# Reviewing a minibinder against an actinomycete DUF4303 protein

A tryptophan on a β-strand marks this site on the target, a DUF4303 domain-containing protein from Actinomycetes. Around it lie loops and helices bearing acidic, aromatic and aliphatic side chains. The binder was a 68-residue minibinder with three helices. All structures and all gains or losses in binding described here were computed, and none was checked by experiment.

Target sequence: MTLEHHPASYGRVRAAIREAARAAWTDLRREHPESFYYFGLWTTPLAHRPAPTAISLEGQARVVTHYRAQGMPVTAEELRWAENDSPFDLFGDEGFAEVERLFDAFGNPYDRPRAVNEALFETITGALADLDAEGFFGTGVERDAVVVNVTMPGHDEADDLLASARALNPASALTRYEADWSA

Starting binder sequence: GKSRFERLLPRLVFRASKIIGDPNSDPEDVRVAKKQVKQMLEVLESSDDPEVKRLLKENEKALKEMLK

Here is the predicted structure of the unmutated complex.
Amino acid sequence: MTLEHHPASYGRVRAAIREAARAAWTDLRREHPESFYYFGLWTTPLAHRPAPTAISLEGQARVVTHYRAQGMPVTAEELRWAENDSPFDLFGDEGFAEVERLFDAFGNPYDRPRAVNEALFETITGALADLDAEGFFGTGVERDAVVVNVTMPGHDEADDLLASARALNPASALTRYEADWSA
Amino acid sequence: GKSRFERLLPRLVFRASKIIGDPNSDPEDVRVAKKQVKQMLEVLESSDDPEVKRLLKENEKALKEMLK
């Protein structure tokens, strides 16, 4: 099946991402009842199908300990938002098979028109906004303890990360995130 | 200073190479590590940024070797 560059096609992609992410992070919190403060979907500049990630206080503490024991001198501050170092990077990625089929239906990322890749990128952001609108990341004070973002790890500049975060989070949730990325 | 990628990549290579290269590693850990490497290559390959292209050229042999 080939998906056309239509609003309805992007609605399907957005819904599929939302449901895959919901399932992944519901399972994550059930299987690992830890203090999660970050949930993210990471992708590429060409909008390859997104991959799920999450960071907990306890998980990053274990990672810092592990790296130091192996001779790599890292700090907790250095790893606070380092999603690819998280023990929970790619947790639930197997549930993104339908998302992958839908992304593949738009063609090879390297061959897709720029406008298609931009629209696909917007489906990722939109899916997270949908989950937030449902209260999936908590409400009130609980929401303020959680940052949600879409990233291209290593590639995105601080300004792009902050712009995306501001679009997805209340300002009250971003105090530490903004300070850490502005430093 | 170092780019965000120049800070991230050494940790990825360090951790992934130890997991993938150790025959006693849990097979699931190996699978996840290889997937992280593959997806990082996709980020590098997808970029038009000249600095990222330089980093790809410098690191792709090591990253691709981990996927064999």

In the starting model, binder helix 1 ran past target Y67, M72, D85 and the loop holding P153 and G154. Helix 2 crossed the tryptophan, W42, and reached from target D89 and D93 to H48 and Y110. Every mutation below was in the binder, and each mutant was compared with its parent, the best design up to that point.

## L8Q/R11Y/E42S

The triple mutant L8Q/R11Y/E42S came out far behind the starting design in the prediction. In the parent, binder L8 rested against target N84 and P153, and binder E42 against target H48. Binder R11 lay among target Y67, M72 and L79 while forming salt bridges to E78 and D85.

The mutant could not be placed reliably on the target, so there were no new contacts to read. Tyrosine removed a positive charge from beside acidic partners, glutamine made a hydrophobic position polar, and serine shortened the reach toward H48. Any of these could have contributed, and the mutations were not kept.

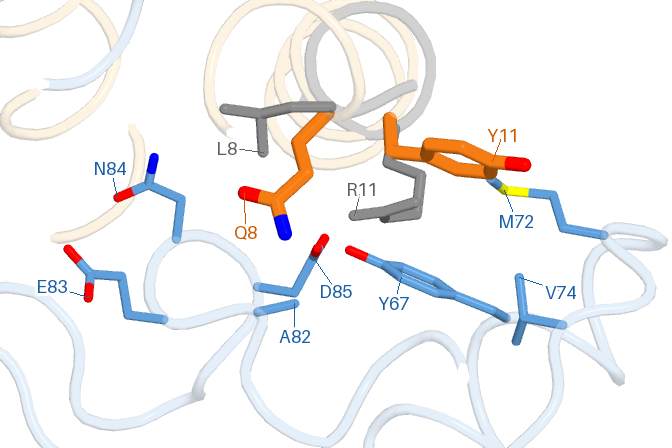
Close-up of R11Y and L8Q near target Y67, M72, N84 and D85, with old side chains in gray, new ones in orange and target residues in blue. The close-ups each come from a single predicted structure, whose polar contacts are dashed; some don't hold up in repeat predictions, and the text doesn't count them.

## Q36M

Q36M was predicted to impair binding severely. From helix 2, the parent's Q36 made hydrogen bonds to the backbone of target N84 and to D89. With methionine there, no dependable model of the complex emerged. Methionine is about as long as glutamine but cannot donate a hydrogen bond, so it probably left those polar target groups without a partner.

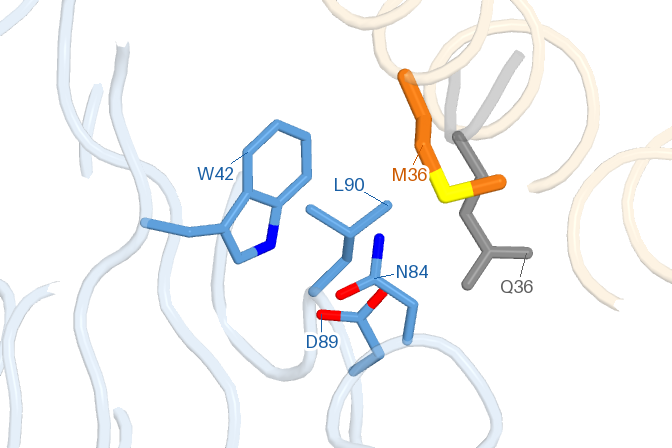
Close-up of Q36M with target W42, N84, D89 and L90.

## Q39L

Predicted binding was stronger with Q39L. Binder Q39, one turn along helix 2 from Q36, had leaned on target W42 without making a hydrogen bond. Leucine kept that contact and also reached target L90.

An indole ring and a leucine offer a largely nonpolar surface, which plausibly suited a hydrocarbon side chain better than an amide that was costly to strip of water. Q39L became the parent.

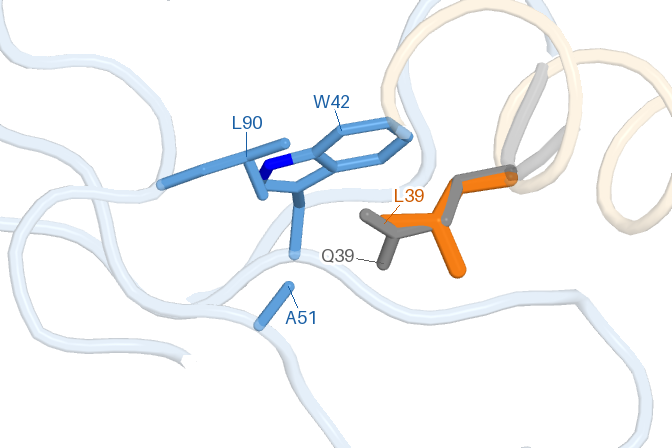
Close-up of Q39L with target W42, A51 and L90.

## E58K

E58K left predicted binding essentially unchanged. The position lay on binder helix 3, and neither glutamate nor lysine made lasting contact with the target. Binder R4 lost a contact with target D156, to no evident effect. Reversing this charge away from the interface offered no advantage by itself, and the Q39L parent stayed.

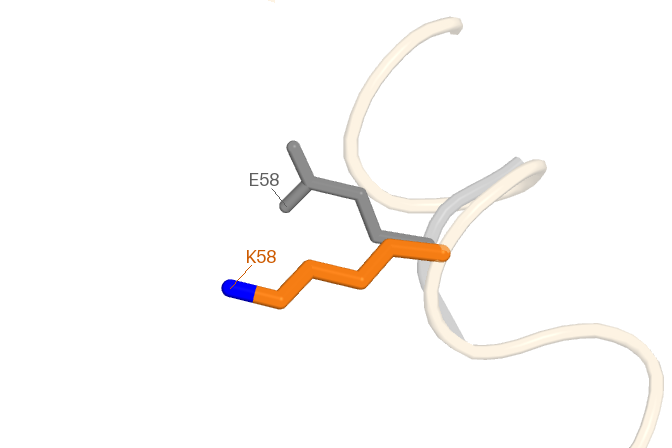
Close-up of E58K, with no target residue near enough to be drawn.

## V43W

V43W came out behind in the prediction. The parent's valine on helix 2 sat against target W42. The much larger tryptophan lay instead along the target loop of M152, P153, G154 and H155, and binder R4 lost its contacts with G154 and D156, including a hydrogen bond to the D156 backbone.

The indole may have been too large for the valine's place and crowded a loop that helix 1 also used. Touching more of the target did not make a better design, and valine was retained.

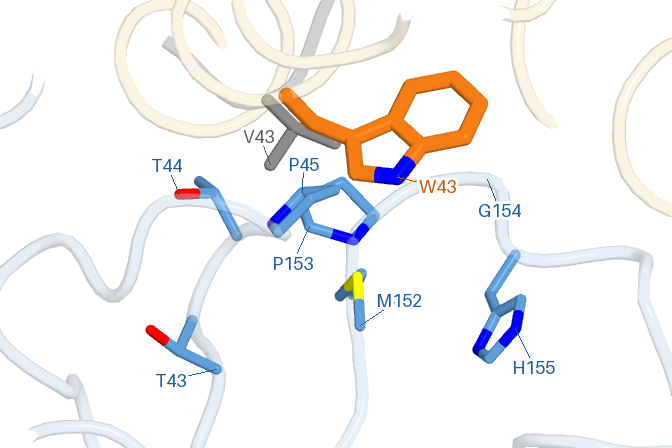
Close-up of V43W with target T44, M152, P153, G154 and H155 among the residues drawn.

## Q36Y/E42D/V52Q

Predicted binding was much weaker for Q36Y/E42D/V52Q. In the parent, binder Q36 held its hydrogen bonds to target N84 and D89 and also touched L90. Binder E42 lay against target H48, while V52 on helix 3 only grazed target H155.

The mutant had no convincing bound arrangement. Given the result for Q36M, replacing the amide with a bulky ring was the leading suspect, although the other two mutations could not be cleared. None was carried forward.

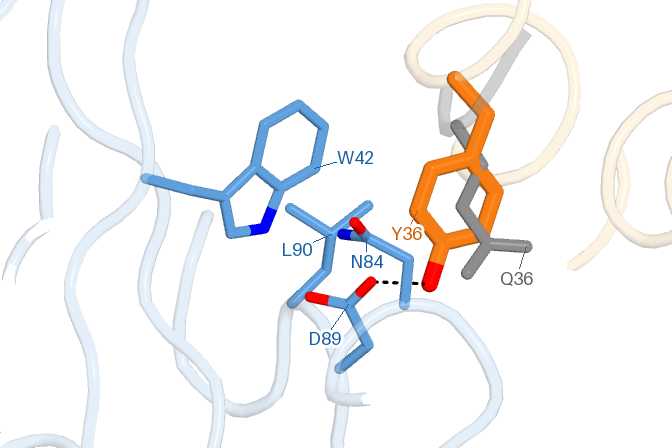
Close-up of Q36Y with target W42, N84, D89 and L90.

## N24D

With N24D, the prediction was about level with the parent. This binder loop residue stayed clear of the target as either asparagine or aspartate. Elsewhere, a hydrogen bond from binder S46 to target Y110 disappeared without a noticeable penalty, suggesting that little depended on it. The parent remained Q39L.

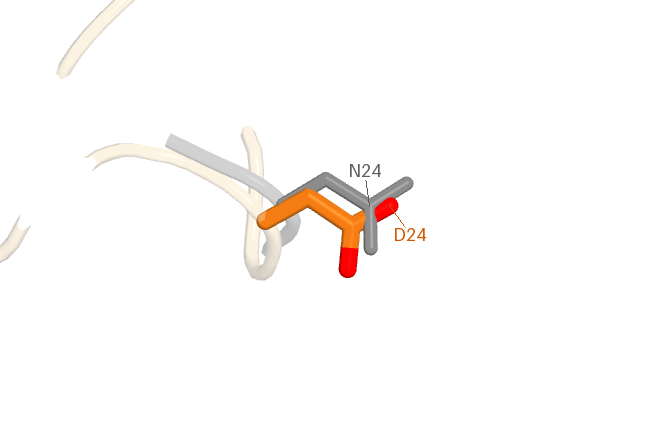
Close-up of N24D, where no target residue lies close enough to be shown.

## R11K

R11K was predicted to impair binding sharply. The parent's arginine formed a salt bridge with target D85 and fitted against Y67, M72 and L79, whereas the lysine mutant yielded no trustworthy complex.

Because lysine preserved the charge, charge alone was evidently not enough. Arginine reaches farther, and its flat guanidinium group can lie against neighboring side chains while donating hydrogen bonds to a carboxylate. This mixed acidic and hydrophobic pocket probably made use of both properties.

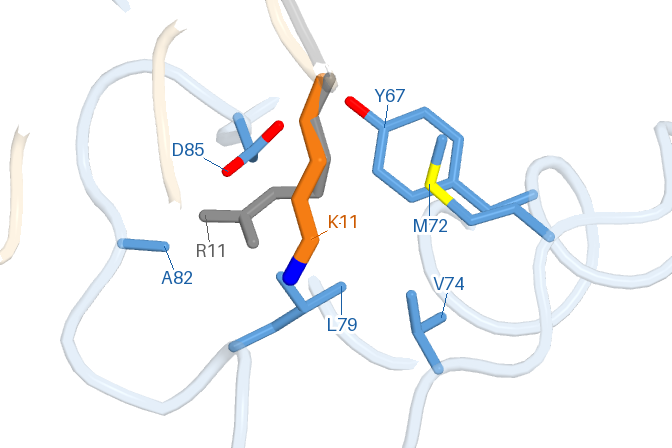
Close-up of R11K with target Y67, M72, V74, L79, A82 and D85.

## Q36N

The Q36N mutant fell far behind its parent in the prediction. Glutamine had linked the backbone of target N84 with D89 while resting on L90, and with asparagine the binder no longer settled into a reliable position.

Asparagine has the same amide on a chain one carbon shorter. Read alongside Q36M, this suggested that the position needed both the hydrogen-bonding group and the length to deliver it.

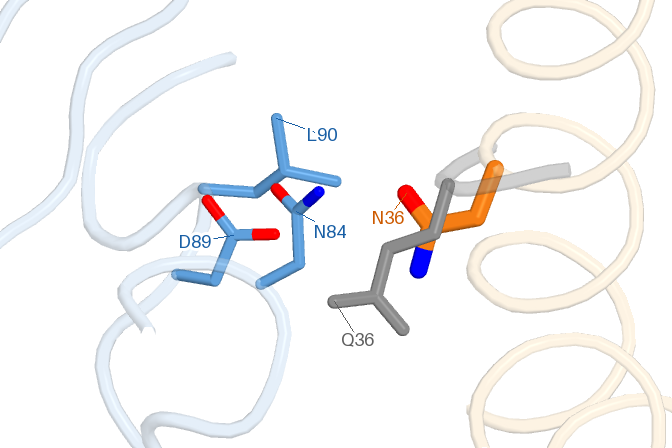
Close-up of Q36N with target N84, D89 and L90.

## F5W

F5W weakened predicted binding. Near the start of helix 1, the parent's F5 lay on target G154 and H155. Tryptophan shifted toward P153, stayed on G154 and added a hydrogen bond to the G154 backbone. On helix 2, binder S46 lost touch with target P45 and changed to hydrogen bonding with Y110 through its backbone.

These contacts did not clearly account for the loss, though the larger ring may have altered how the binder sat against the loop. Phenylalanine stayed.

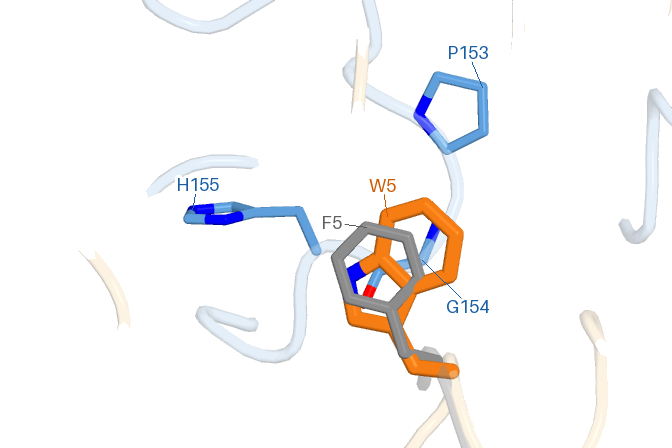
Close-up of F5W with target P153, G154 and H155.

## P10E

P10E was predicted to improve binding. The proline in helix 1 had no persistent target contact, and glutamate only brushed target M72. The larger changes were in its neighbors: binder R7 and R11 each gained a salt bridge with target E78. Binder R4 left G154 and D156 and formed a hydrogen bond to the backbone of target D180.

Proline lacks the backbone NH that a regular helix needs, so replacing it may have let helix 1 present its arginines better. The benefit therefore looked indirect. The design carrying P10E/Q39L became the parent.

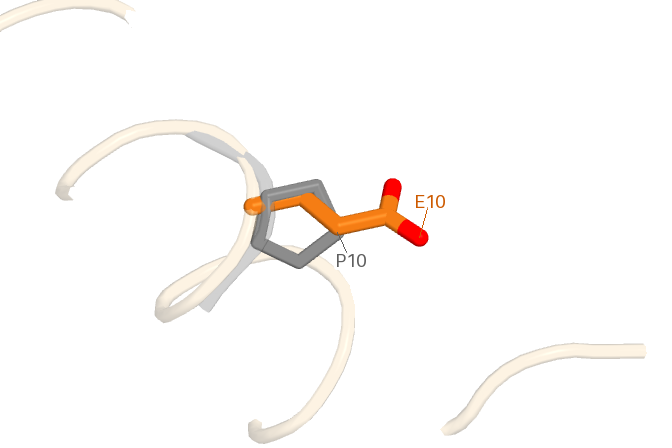
Close-up of P10E, with no target residue within drawing distance.

## M40F

M40F made no real difference to predicted binding. Methionine on helix 2 touched target P153, and phenylalanine extended this to W42 and N84. Meanwhile, the backbones of binder E45 and S46 lost their hydrogen bonds to target Y110. The extra packing and the lost bonds may have offset each other, and the parent kept methionine.

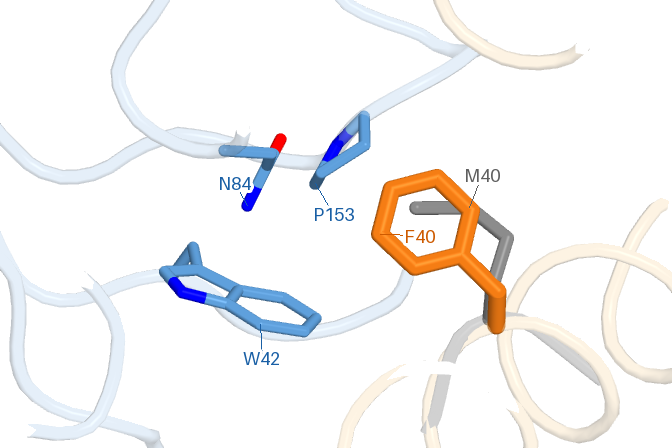
Close-up of M40F with target W42, N84 and P153.

## K34R/E42K/E58K

K34R/E42K/E58K came out ahead in the prediction. Binder positions 34 and 58 made no stable target contact before or after, and K42 lay against target H48 as E42 had. Elsewhere, binder V52 settled against target H155, while binder V43 lost its contact with target W42.

No new salt bridge explained the gain. Exchanging two glutamates for lysines made the binder more positive, which may have suited a target rich in acidic residues. E58K alone had been neutral in an earlier parent, but K34R and E42K were never tested singly, so the credit belonged to the combination. All three passed into the new parent.

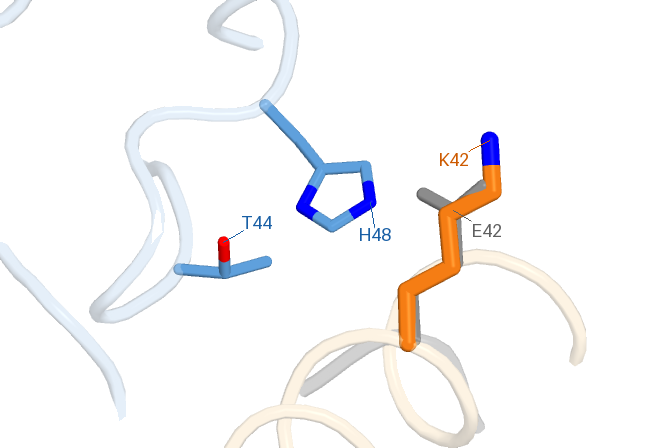
Close-up of E42K with target T44 and H48.

## S46W

Predicted binding was weaker with S46W. At the end of helix 2, serine had nestled against target L46 and Y110, with a backbone hydrogen bond to Y110. Tryptophan kept the Y110 contacts but traded L46 for H48. Binder V43 also came away from target P153, and binder V52 from target H155.

The bulky ring may have pushed this end of the binder off the neighboring loop. Serine was retained.

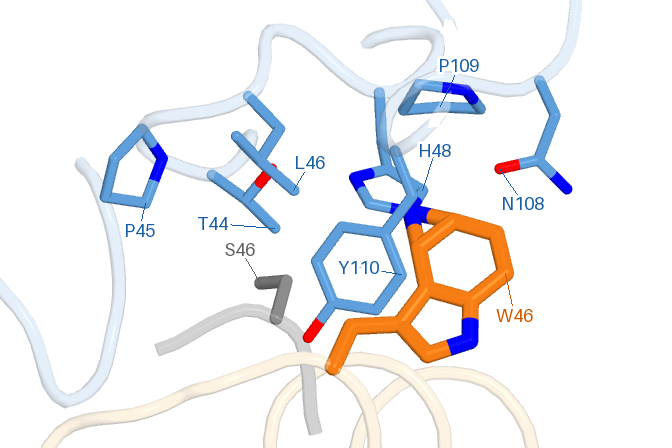
Close-up of S46W with target T44, P45, L46, H48 and Y110 among the residues drawn.

## E45Q

E45Q neither improved nor impaired predicted binding appreciably. The parent's E45 on helix 2 had bonded to target Y110 through its backbone, whereas glutamine made only glancing contact. Binder V43 regained its contact with target W42. The negative charge at position 45 seemed unimportant, and the parent was unchanged.

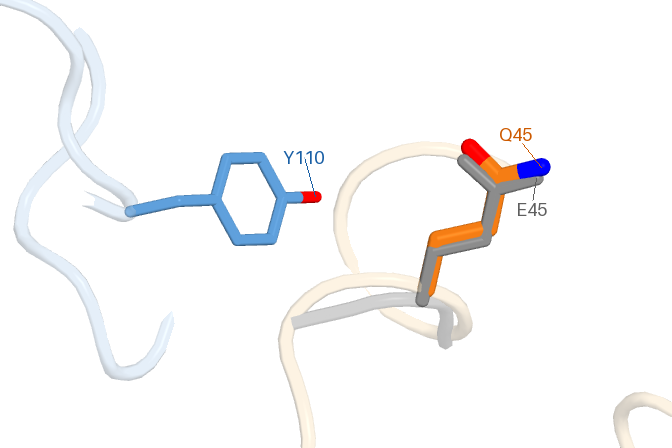
Close-up of E45Q with target Y110.

## K35R

The prediction for K35R roughly matched that for the parent. Binder K35 on helix 2 lay against target L90 and formed a salt bridge with D93, close to the like charge of target R49. Arginine reproduced all of this, and binder V43 again touched target W42. Unlike position 11, this site appeared to accept either basic side chain. Lysine stayed.

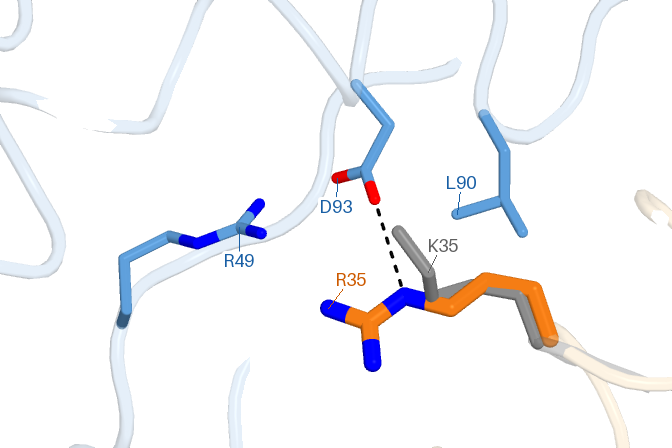
Close-up of K35R with target R49, L90 and D93.

## R11I

R11I was predicted to impair binding. Isoleucine still touched target Y67 and M72, but it gave up arginine's contact with L79 and the salt bridges to E78 and D85. Farther along helix 1, binder F14 lost target Y67 and binder K18 lost target Q70. Binder V43 regained target W42, which did not make up the difference.

Isoleucine apparently served only the hydrophobic part of the pocket. Together with R11K, this suggested that neither packing nor charge alone could stand in for arginine, and the parent was kept.

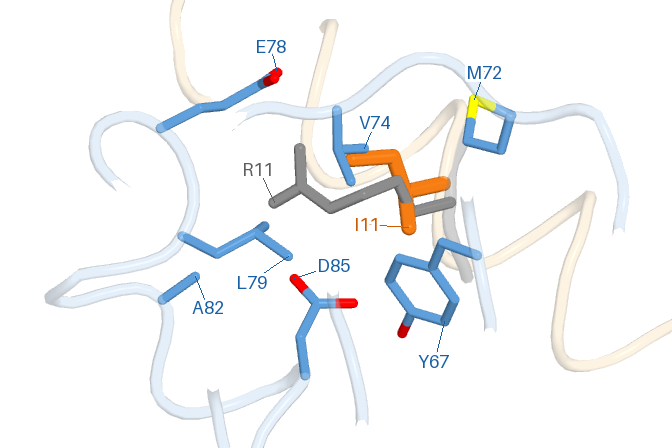
Close-up of R11I with target Y67, M72, E78, L79 and D85 among the residues drawn.

## The final design and the target's preferences

The best design was P10E/K34R/Q39L/E42K/E58K. Its predicted binding was much stronger than that of the starting design, and its interface was modelled with confidence.

Final binder sequence: GKSRFERLLERLVFRASKIIGDPNSDPEDVRVARKQVKLMLKVLESSDDPEVKRLLKKNEKALKEMLK

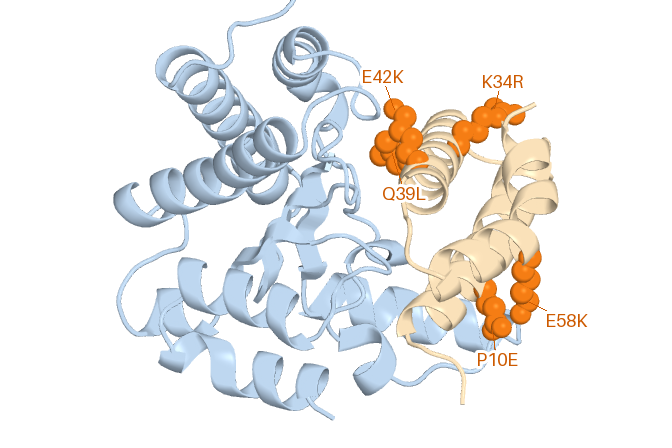
The whole final complex, with the target in pale blue, the binder in pale orange and side chains that differ from the start as orange spheres.

Above all, the predictions favored arginine at binder position 11, lying against target Y67, M72 and L79 and paired with E78 and D85, and glutamine at position 36, linking the target N84 backbone to D89. Even their closest chemical relatives fared much worse. Binder R7, F14 and R15 made supporting contacts in the model, but were never varied.

Over target W42 and L90, the predictions preferred leucine to glutamine at binder position 39. Position 35 took either lysine or arginine opposite target D93, and position 40 took methionine or phenylalanine. Glutamate was favored over proline in helix 1, as was the more positive K34R/E42K/E58K combination, while single charge changes at positions 24, 45 and 58 did little.

The predictions argued against replacing binder R11 or Q36, and against tryptophan at positions 5, 43 and 46, where the smaller phenylalanine, valine and serine better suited the target's loops.